Swaps in a nanobody against a head decoration protein

The target is a head decoration protein from Hyphomicrobiales, possibly a single domain of it: MTTQTMGARDEEFILAELDGALSRSNATLKLGENLAAGTVLEDDGAGKLIACSGDLNTAGDELVTPVAGILCRTTDATDADTDVAILDATSAVKDDLVVYPTESTAGGEKVAVVASLLALGIKVR

The starting binder is a 115-residue nanobody: QVQLQESGGGLVQAGGSLRLSCAASGSISDNGYITWYRQAPGKQREWVATMFSEDYPLYASSVEGRFTLSRDNAKNTVYLQMNSLKPEDTAVYYCNLRQGRDKYWGQGTQVTVSS

In silico complex, binder last:
């Protein structure tokens, strides 16, 4: 039977992180989000997380909203704010398993996301 | 304090090649990275390529396959090899160094690709 993969497996995108979950934090995924493991997240301005928009500032060189972290586990928050773990500190991740707001490099959005991850200490490989 | 100097620009016919250099005069931190931008007259600045590490360069779709980043750590220099140049590649090319919150810009080098 040919099985269609339902998205990245939980935590598969993580290459390395600090012991004792030191690279992770607890956070709230906002009501209405339904996101795969590896999704890059931003703060909604009120302390809850949503999928990163990838929107760039007027100068085109930075995100309007910096990355808050990467979702560790596939999470369905459709009906309620949901507690999640995020990767948000010293770590390395697999580029092809991270879920970006865009796969296009035409406008520099992916570069800005990768740069924002680097600012958290998350290296993309 | 880091100063950046671009060089290697010039006039070249379409299909030709140039290699740009971005030389840093100070220490670049382990998490610092170099980005190339370009700006043609009357147009907005356009992202071209970024070298996060020797193993993780990213390229704008308009230049991928034709432009290649490389680095000489002993000289604190990043290179942009530009092959198969087209008239639309004509612009002033700027390098940018980002280290944490600090941004450093070079003065730019002119690239002109004639038909």
């Amino acid at each position: 039977m040919t099985t269609q993969t339902m998205g990245a497996r939980d935590e598969e995108f993580i290459l390395a992180e600090l012991d004792g979950a030191l690279s992770r934090s607890n956070a709230t995924l906002k009501l209405g989000e339904n996101l795969a493991a590896g999704t890059v997240l931003e703060d909604d301005g009120a302390g809850k997380l949503i999928a990163c928009s990838g929107d760039l500032n007027t100068a085109g060189d930075e995100l309007v909203t910096p990355v808050a972290g990467i979702l560790c586990r596939t999470t369905d928050a459709t009906d309620a704010d949901t507690d999640v773990a995020i990767l948000d500190a010293t770590s390395a991740v697999k580029d092809d398993l991270v879920v970006y707001p865009t796969e296009s490099t035409a406008g520099g959005e992916k570069v800005a996301v990768v740069a924002s991850l680097l600012a958290l200490g998350i290296k993309v490989r | 304090q880091v100063q950046l100097q671009e060089s290697g620009g010039g006039l070249v016919q379409a299909g030709g090649s140039l290699r740009l250099s971005c030389a840093a005069s100070g220490s670049i931190s382990d998490n610092g990275y170099i980005t190339w931008y370009r700006q043609a007259p009357g147009k907005q600045r356009e992202w071209v390529a970024t070298m996060f590490s020797e193993d993780y360069p990213l390229y704008a779709s308009s230049v991928e396959g034709r432009f290649t980043l490389s680095r000489d750590n002993a000289k604190n220099t990043v290179y942009l090899q530009m092959n198969s140049l087209k008239p639309e590649d004509t612009a002033v090319y700027y390098c940018n160094l980002r280290q944490g919150r600090d941004k450093y810009w070079g003065q730019g080098t002119q690239v002109t690709v004639s038909s």

Both chains are numbered sequentially, without an antibody numbering scheme. The site on the target includes a helical face bearing Val111, Val114, Ala115 and Leu118, a strand from Ile122 to Arg125, an acidic loop with Asp61 and Glu62, and another loop around Ala106. Initially, the binder's CDR1 and CDR2 cover the helix while CDR3 meets the acidic loop. All structures and outcomes here come from prediction, with no affinity measured.

The first mutant is Y33W/L58F. The binder's Tyr33, in CDR1, rests on target Ala115 and Leu118, and its Leu58, in CDR2, on Val111. If tested, this mutant should come out far behind the starting design, which remains the current lead. No reliable pose emerges, perhaps because one or both larger rings crowd the helix.

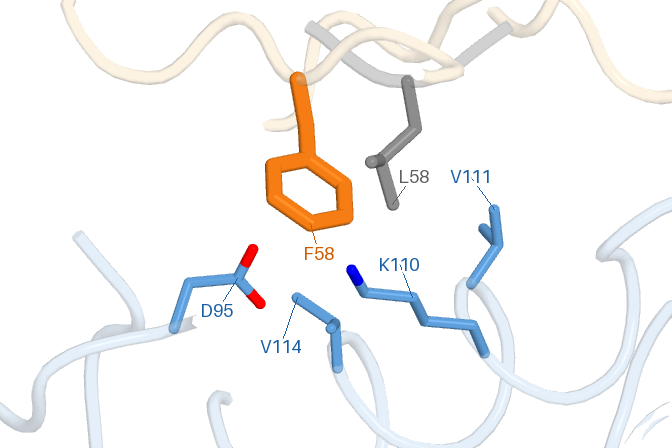
L58F near target Asp95, Lys110, Val111 and Val114, with the old side chain gray, the new one orange and the target's residues blue. Throughout, dashed lines are the polar contacts of just the one model drawn; some don't hold up in repeat predictions, and the text doesn't count them.

In E54W/R98K, the binder's Glu54 in CDR2 has no consistent partner, while its Arg98 in CDR3 forms a salt bridge with target Glu62. The model suggests that this mutant binds more strongly than the current lead, and both swaps are carried forward. Trp54 lies against target Leu118 and Lys123 and hydrogen bonds to the Val124 backbone, and Lys98 pairs with Asp61 instead of Glu62. The binder's Tyr56 also reaches target Arg125, while its Tyr33 leaves Leu118. Burying an indole where a carboxylate had little to do is a plausible gain, though the two swaps cannot be separated.

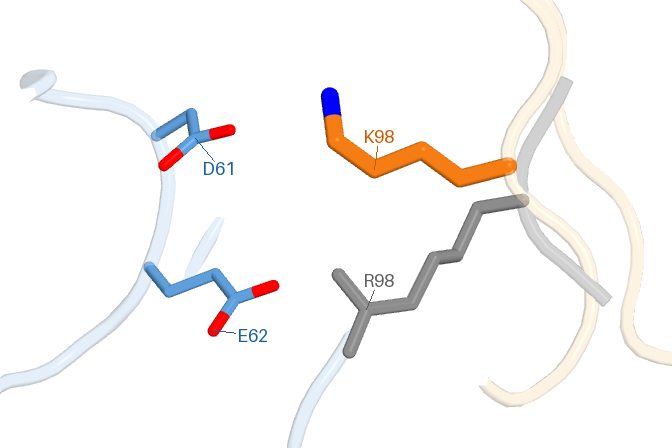
R98K beside target Asp61 and Glu62.

L58D/K103D replaces the binder's Leu58, on target Val111, and its CDR3 Lys103, which forms salt bridges with Asp61 and Glu62. For predicted binding, the pair is beneficial, and it becomes the current lead. Locally this is puzzling, since Asp58 only grazes target Lys110 and Asp103 sits near two like charges. But the pose shifts: the binder's Tyr33 now meets target Val114 and hydrogen bonds to the backbone of Val111 and Ala115. Its Phe52 leaves Ala115, and its Trp54 leaves Leu118 and Lys123. The new seating may outweigh the lost salt bridges.

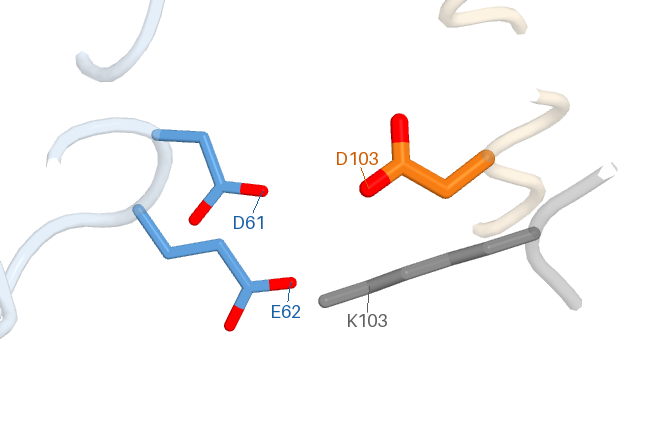
K103D beside target Asp61 and Glu62.

T35A/Q99Y alters two marginal binder positions, CDR1 Thr35 brushing target Val111 and CDR3 Gln99 brushing Leu118. In a test, it would be expected to fall far behind the current lead. Ala35 still brushes Val111 and Tyr99 finds no lasting partner, so the contacts do not explain the loss.

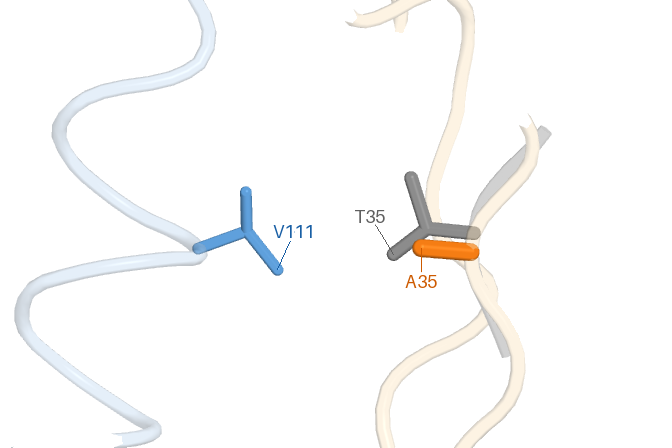
T35A next to target Val111.

N31Q/D103N lengthens the binder's CDR1 Asn31, which lies on target Leu118, and neutralizes its Asp103 near Asp61 and Glu62. By prediction, this mutant binds far less strongly than the current lead. The model cannot place it with confidence. Any relief of charge repulsion seems insufficient, though the damage could come from either swap.

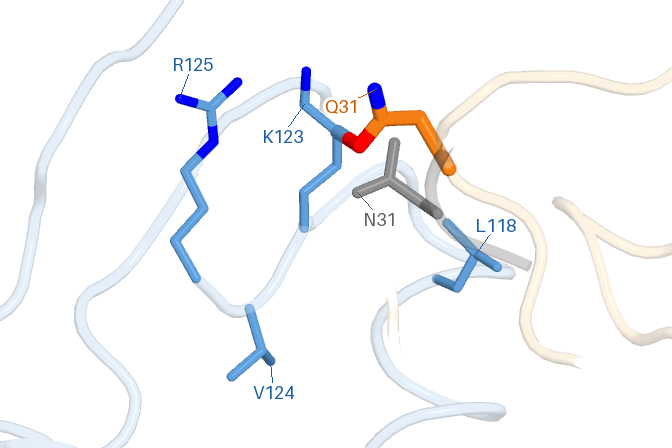
N31Q near target Leu118, Lys123, Val124 and Arg125.

F52V/W54F shrinks two CDR2 aromatics. The binder's Phe52 covers target Lys110, Val111 and Val114, and its Trp54 now spans Asp95, Val114, Val124 and Arg125. Where computed binding is concerned, the pair is severely detrimental. No dependable complex forms, and since both replacements are hydrophobic, size and shape probably matter here as well.

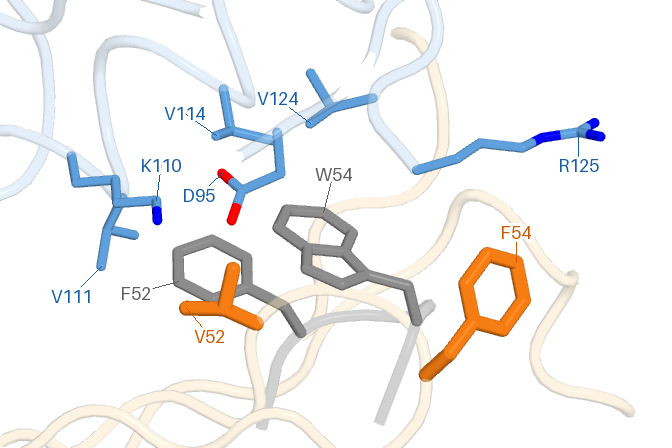
F52V/W54F laid onto the earlier design's pose, with target Asp95, Lys110, Val111, Val114, Val124 and Arg125.

D30Y/D103A removes two binder carboxylates, Asp30 in CDR1, just within reach of target Arg125, and Asp103 by the acidic loop. Put to the test, it should land behind the current lead. Tyr30 makes no stable contact, Ala103 skims target Asp61, and the pose moves. The binder's framework gains contacts, Tyr37 with the backbone of target Gly60, and Gln44 and Glu46 with Ala106. However, its Asn31 loses Leu118, and its Tyr33 loses Val114 and the hydrogen bond to Val111. The hold on the helix may be worth more than these additions.

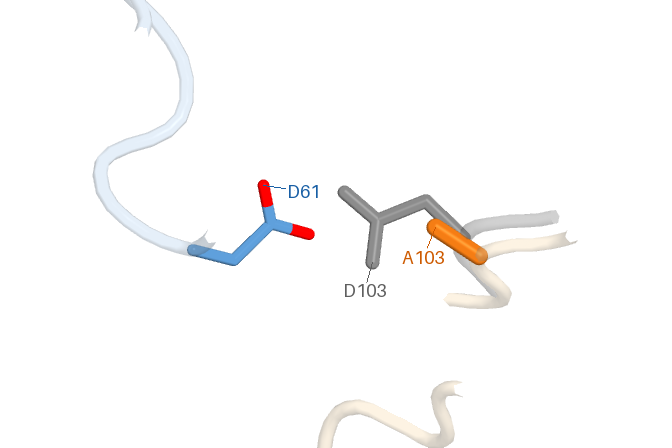
D103A near target Asp61, with the old binder laid onto the new pose.

Y33A/F52A cuts two binder rings back to methyl groups: Tyr33, on target Val114 and Ala115 with its backbone hydrogen bonds, and Phe52, on Lys110, Val111 and Val114. Modelled binding appears far weaker than the current lead's. The pose becomes uncertain, as one might expect after removing much of the cover over a hydrophobic helical face.

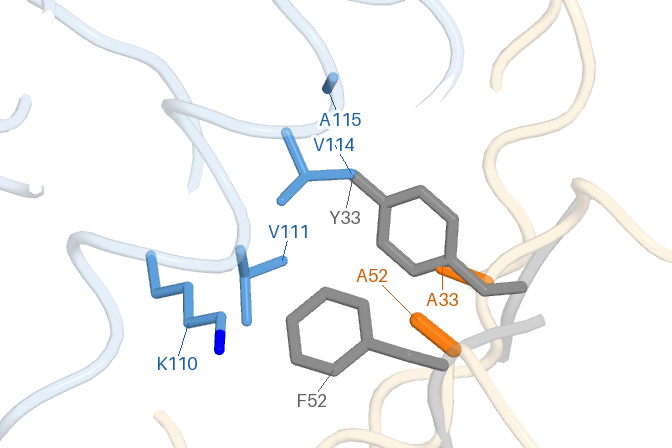
Y33A/F52A laid onto the earlier design's pose, with target Lys110, Val111, Val114 and Ala115.

W54I/R101W changes the binder's Trp54, between the target's helix and strand, and its CDR3 Arg101, which touches target Ala119 and hydrogen bonds to its backbone. The predicted effect on binding is strongly detrimental. There is no trustworthy pose to inspect, but isoleucine probably cannot span the surface the indole covers, and Trp101 may add trouble of its own.

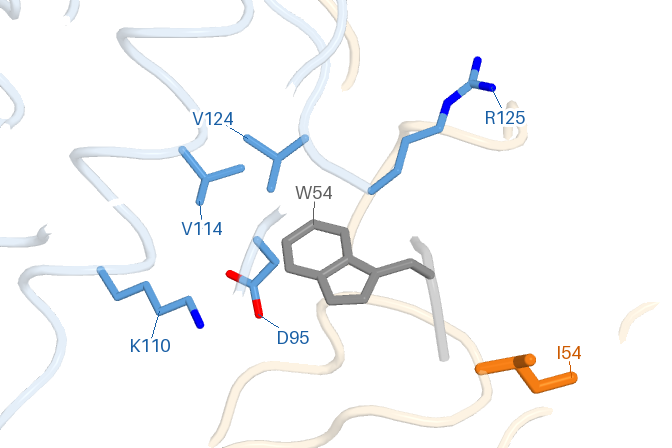
W54I laid onto the earlier design's pose, with target Asp95, Lys110, Val114, Val124 and Arg125.

T35M/G100Y adds bulk at the binder's Thr35 and CDR3 Gly100, which lightly touch target Val111 and Leu118, respectively. If tested, it should trail the current lead by a wide margin. The model settles on no clear arrangement. Light contact need not mean spare room, and replacing a glycine may also reshape the loop.

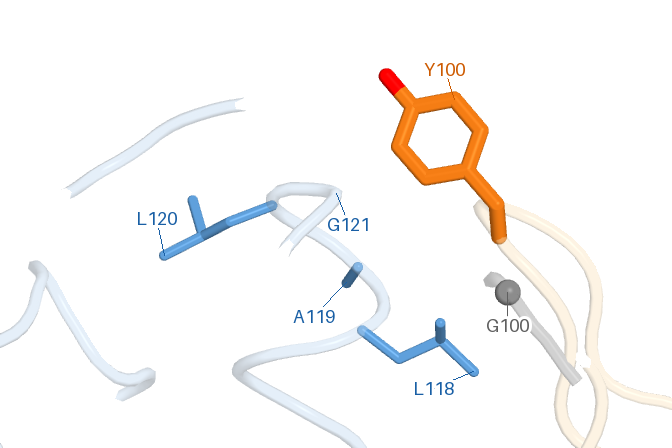
G100Y near target Leu118, Ala119, Leu120 and Gly121.

Y33T/T50K changes the binder's Tyr33, bonded to the target helix backbone, and its CDR2 Thr50, which sits on Val111. The prediction is that this mutant binds much more weakly than the current lead. It docks unconvincingly. Threonine keeps a hydroxyl but likely lacks the tyrosine's reach, and lysine would bring a charge against a nonpolar patch.

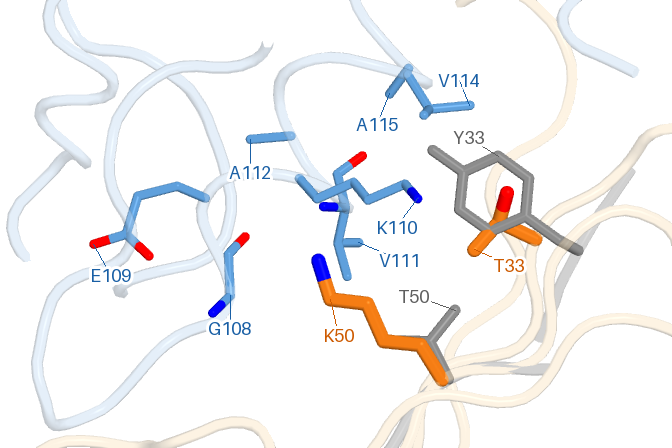
Y33T/T50K laid onto the earlier design's pose, with target residues including Lys110, Val111, Val114 and Ala115.

F52K/Q99N replaces the binder's Phe52, over target Lys110, Val111 and Val114, and shortens its Gln99 at the edge of Leu118. As far as computed binding goes, this is highly detrimental. No binding mode stands out. Lys52 is a reasonable suspect, trading a ring for a positive charge beside two valines and another lysine.

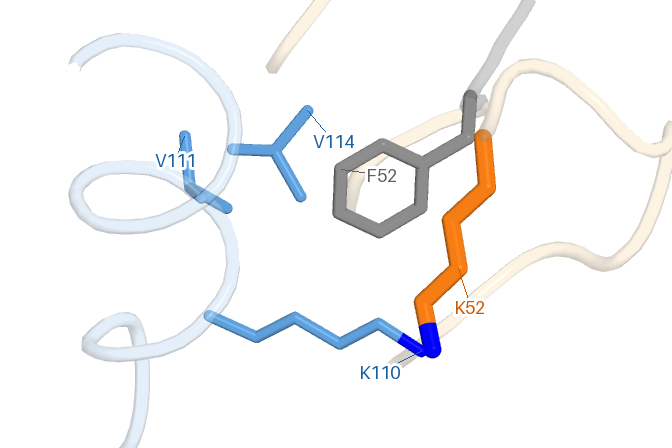
F52K laid onto the earlier design's pose, with target Lys110, Val111 and Val114.

W54K/R101Y again changes the binder's Trp54, on target Asp95, Val114, Val124 and Arg125, and its Arg101, on Ala119. A test should put it far behind the current lead. Its placement is unresolved. Lysine could in principle pair with target Asp95, but like phenylalanine and isoleucine it lacks the breadth of tryptophan, which may be the common problem.

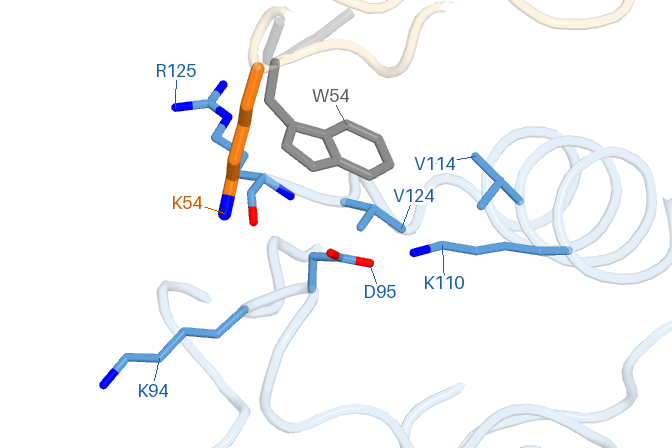
W54K laid onto the earlier design's pose, with target Lys94, Asp95, Lys110, Val114, Val124 and Arg125.

N31Y/F52L enlarges the binder's Asn31, on target Leu118, and makes its Phe52, on Lys110, Val111 and Val114, aliphatic. It seems from the model to bind far less strongly than the current lead. No firm pose results. Even leucine may be a poor substitute for the flat ring, although Tyr31 could equally be responsible.

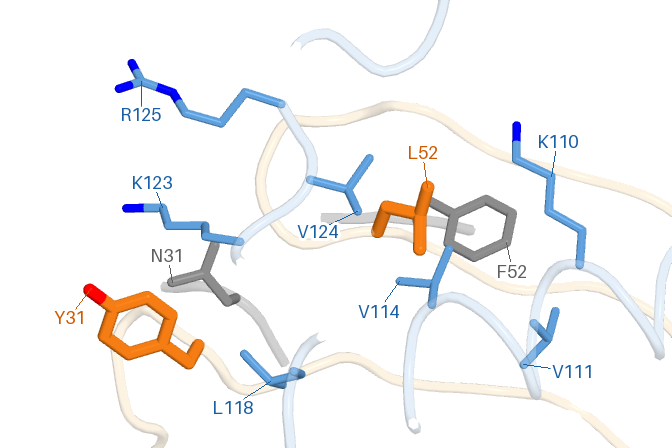
N31Y/F52L with target Lys110, Val111, Val114, Leu118 and Lys123 to Arg125.

N31W/T50F puts aromatics in place of the binder's Asn31 and Thr50, which contact target Leu118 and Val111, respectively. For modelled binding, the pair is very detrimental. The complex is too uncertain to read contacts from. Every replacement tried at these positions is larger than the original, so limited space is a plausible explanation.

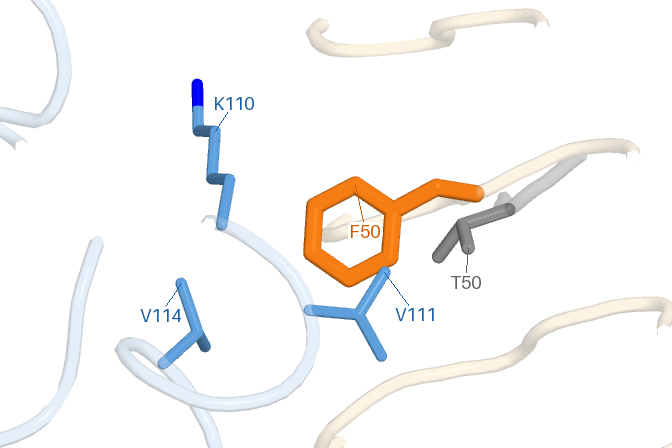
T50F laid onto the earlier design's pose, with target Lys110, Val111 and Val114.

S53Y/R101I changes the binder's CDR2 Ser53, which grazes target Val124, and its Arg101, bonded to the Ala119 backbone. If tested, it should come out ahead of the current lead, and both swaps are kept. Tyr53 nestles against target Val114, Leu118 and Val124 and hydrogen bonds to the Val124 backbone, while Ile101 has no persistent contact. The binder's Glu46 and Trp47 gain contacts with target Ala106, as its Tyr37 and Arg45 let go of Asp61. The tyrosine probably fills space between helix and strand, though its share is not isolated. Arg101 appears dispensable, at least in this combination.

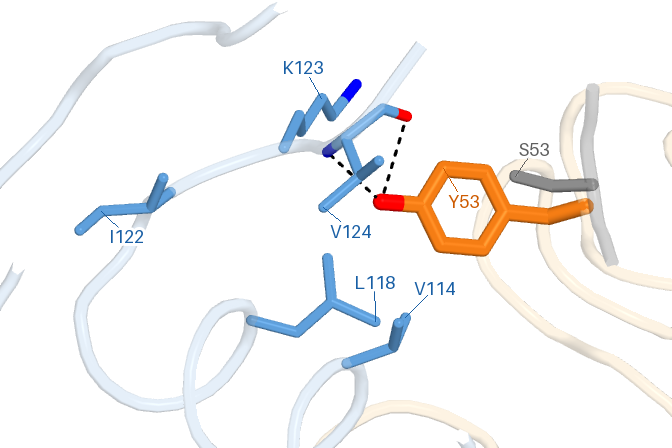
S53Y among target Val114, Leu118, Ile122, Lys123 and Val124.

The best design overall carries S53Y/E54W/L58D/R98K/R101I/K103D. It has a confidently modelled interface and is predicted to bind far better than the start: QVQLQESGGGLVQAGGSLRLSCAASGSISDNGYITWYRQAPGKQREWVATMFYWDYPDYASSVEGRFTLSRDNAKNTVYLQMNSLKPEDTAVYYCNLKQGIDDYWGQGTQVTVSS

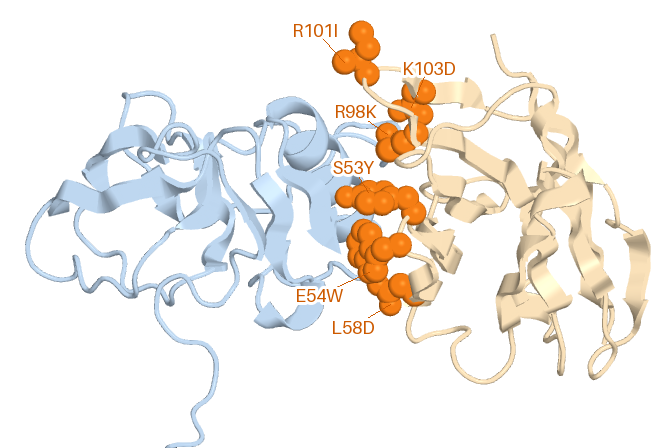
The whole final complex, target pale blue and binder pale orange, with side chains that differ from the start as orange spheres.

Against this target, the predictions favor aromatic cover over the helix and adjoining strand, secured by hydrogen bonds to the target's backbone. The binder's Tyr33 supplies a ring and a hydrogen bonding group at the helix, and Phe52 a flat hydrophobic face over target Val111 and Val114. Binder positions 53 and 54 suit tyrosine and tryptophan, both reaching target Val124. Around them, compact Asn31 and Thr50 meet target Leu118 and Val111, and the framework's Trp47 lies along the Ala106 loop. The binder's Lys98 ends up against target Val111 and Ala115, hydrogen bonded to the Asp61 backbone.

The predictions disfavor shrinking the rings at binder positions 33, 52 and 54, putting lysine at 50, 52 or 54, and adding bulk at 31, 35, 50 or 100, though all of this rests on paired swaps. Charge matching at the acidic loop looks secondary: the best design keeps its Asp103 beside target Asp61 and Glu62, and the predictions seem to care more about how the binder sits on the helix.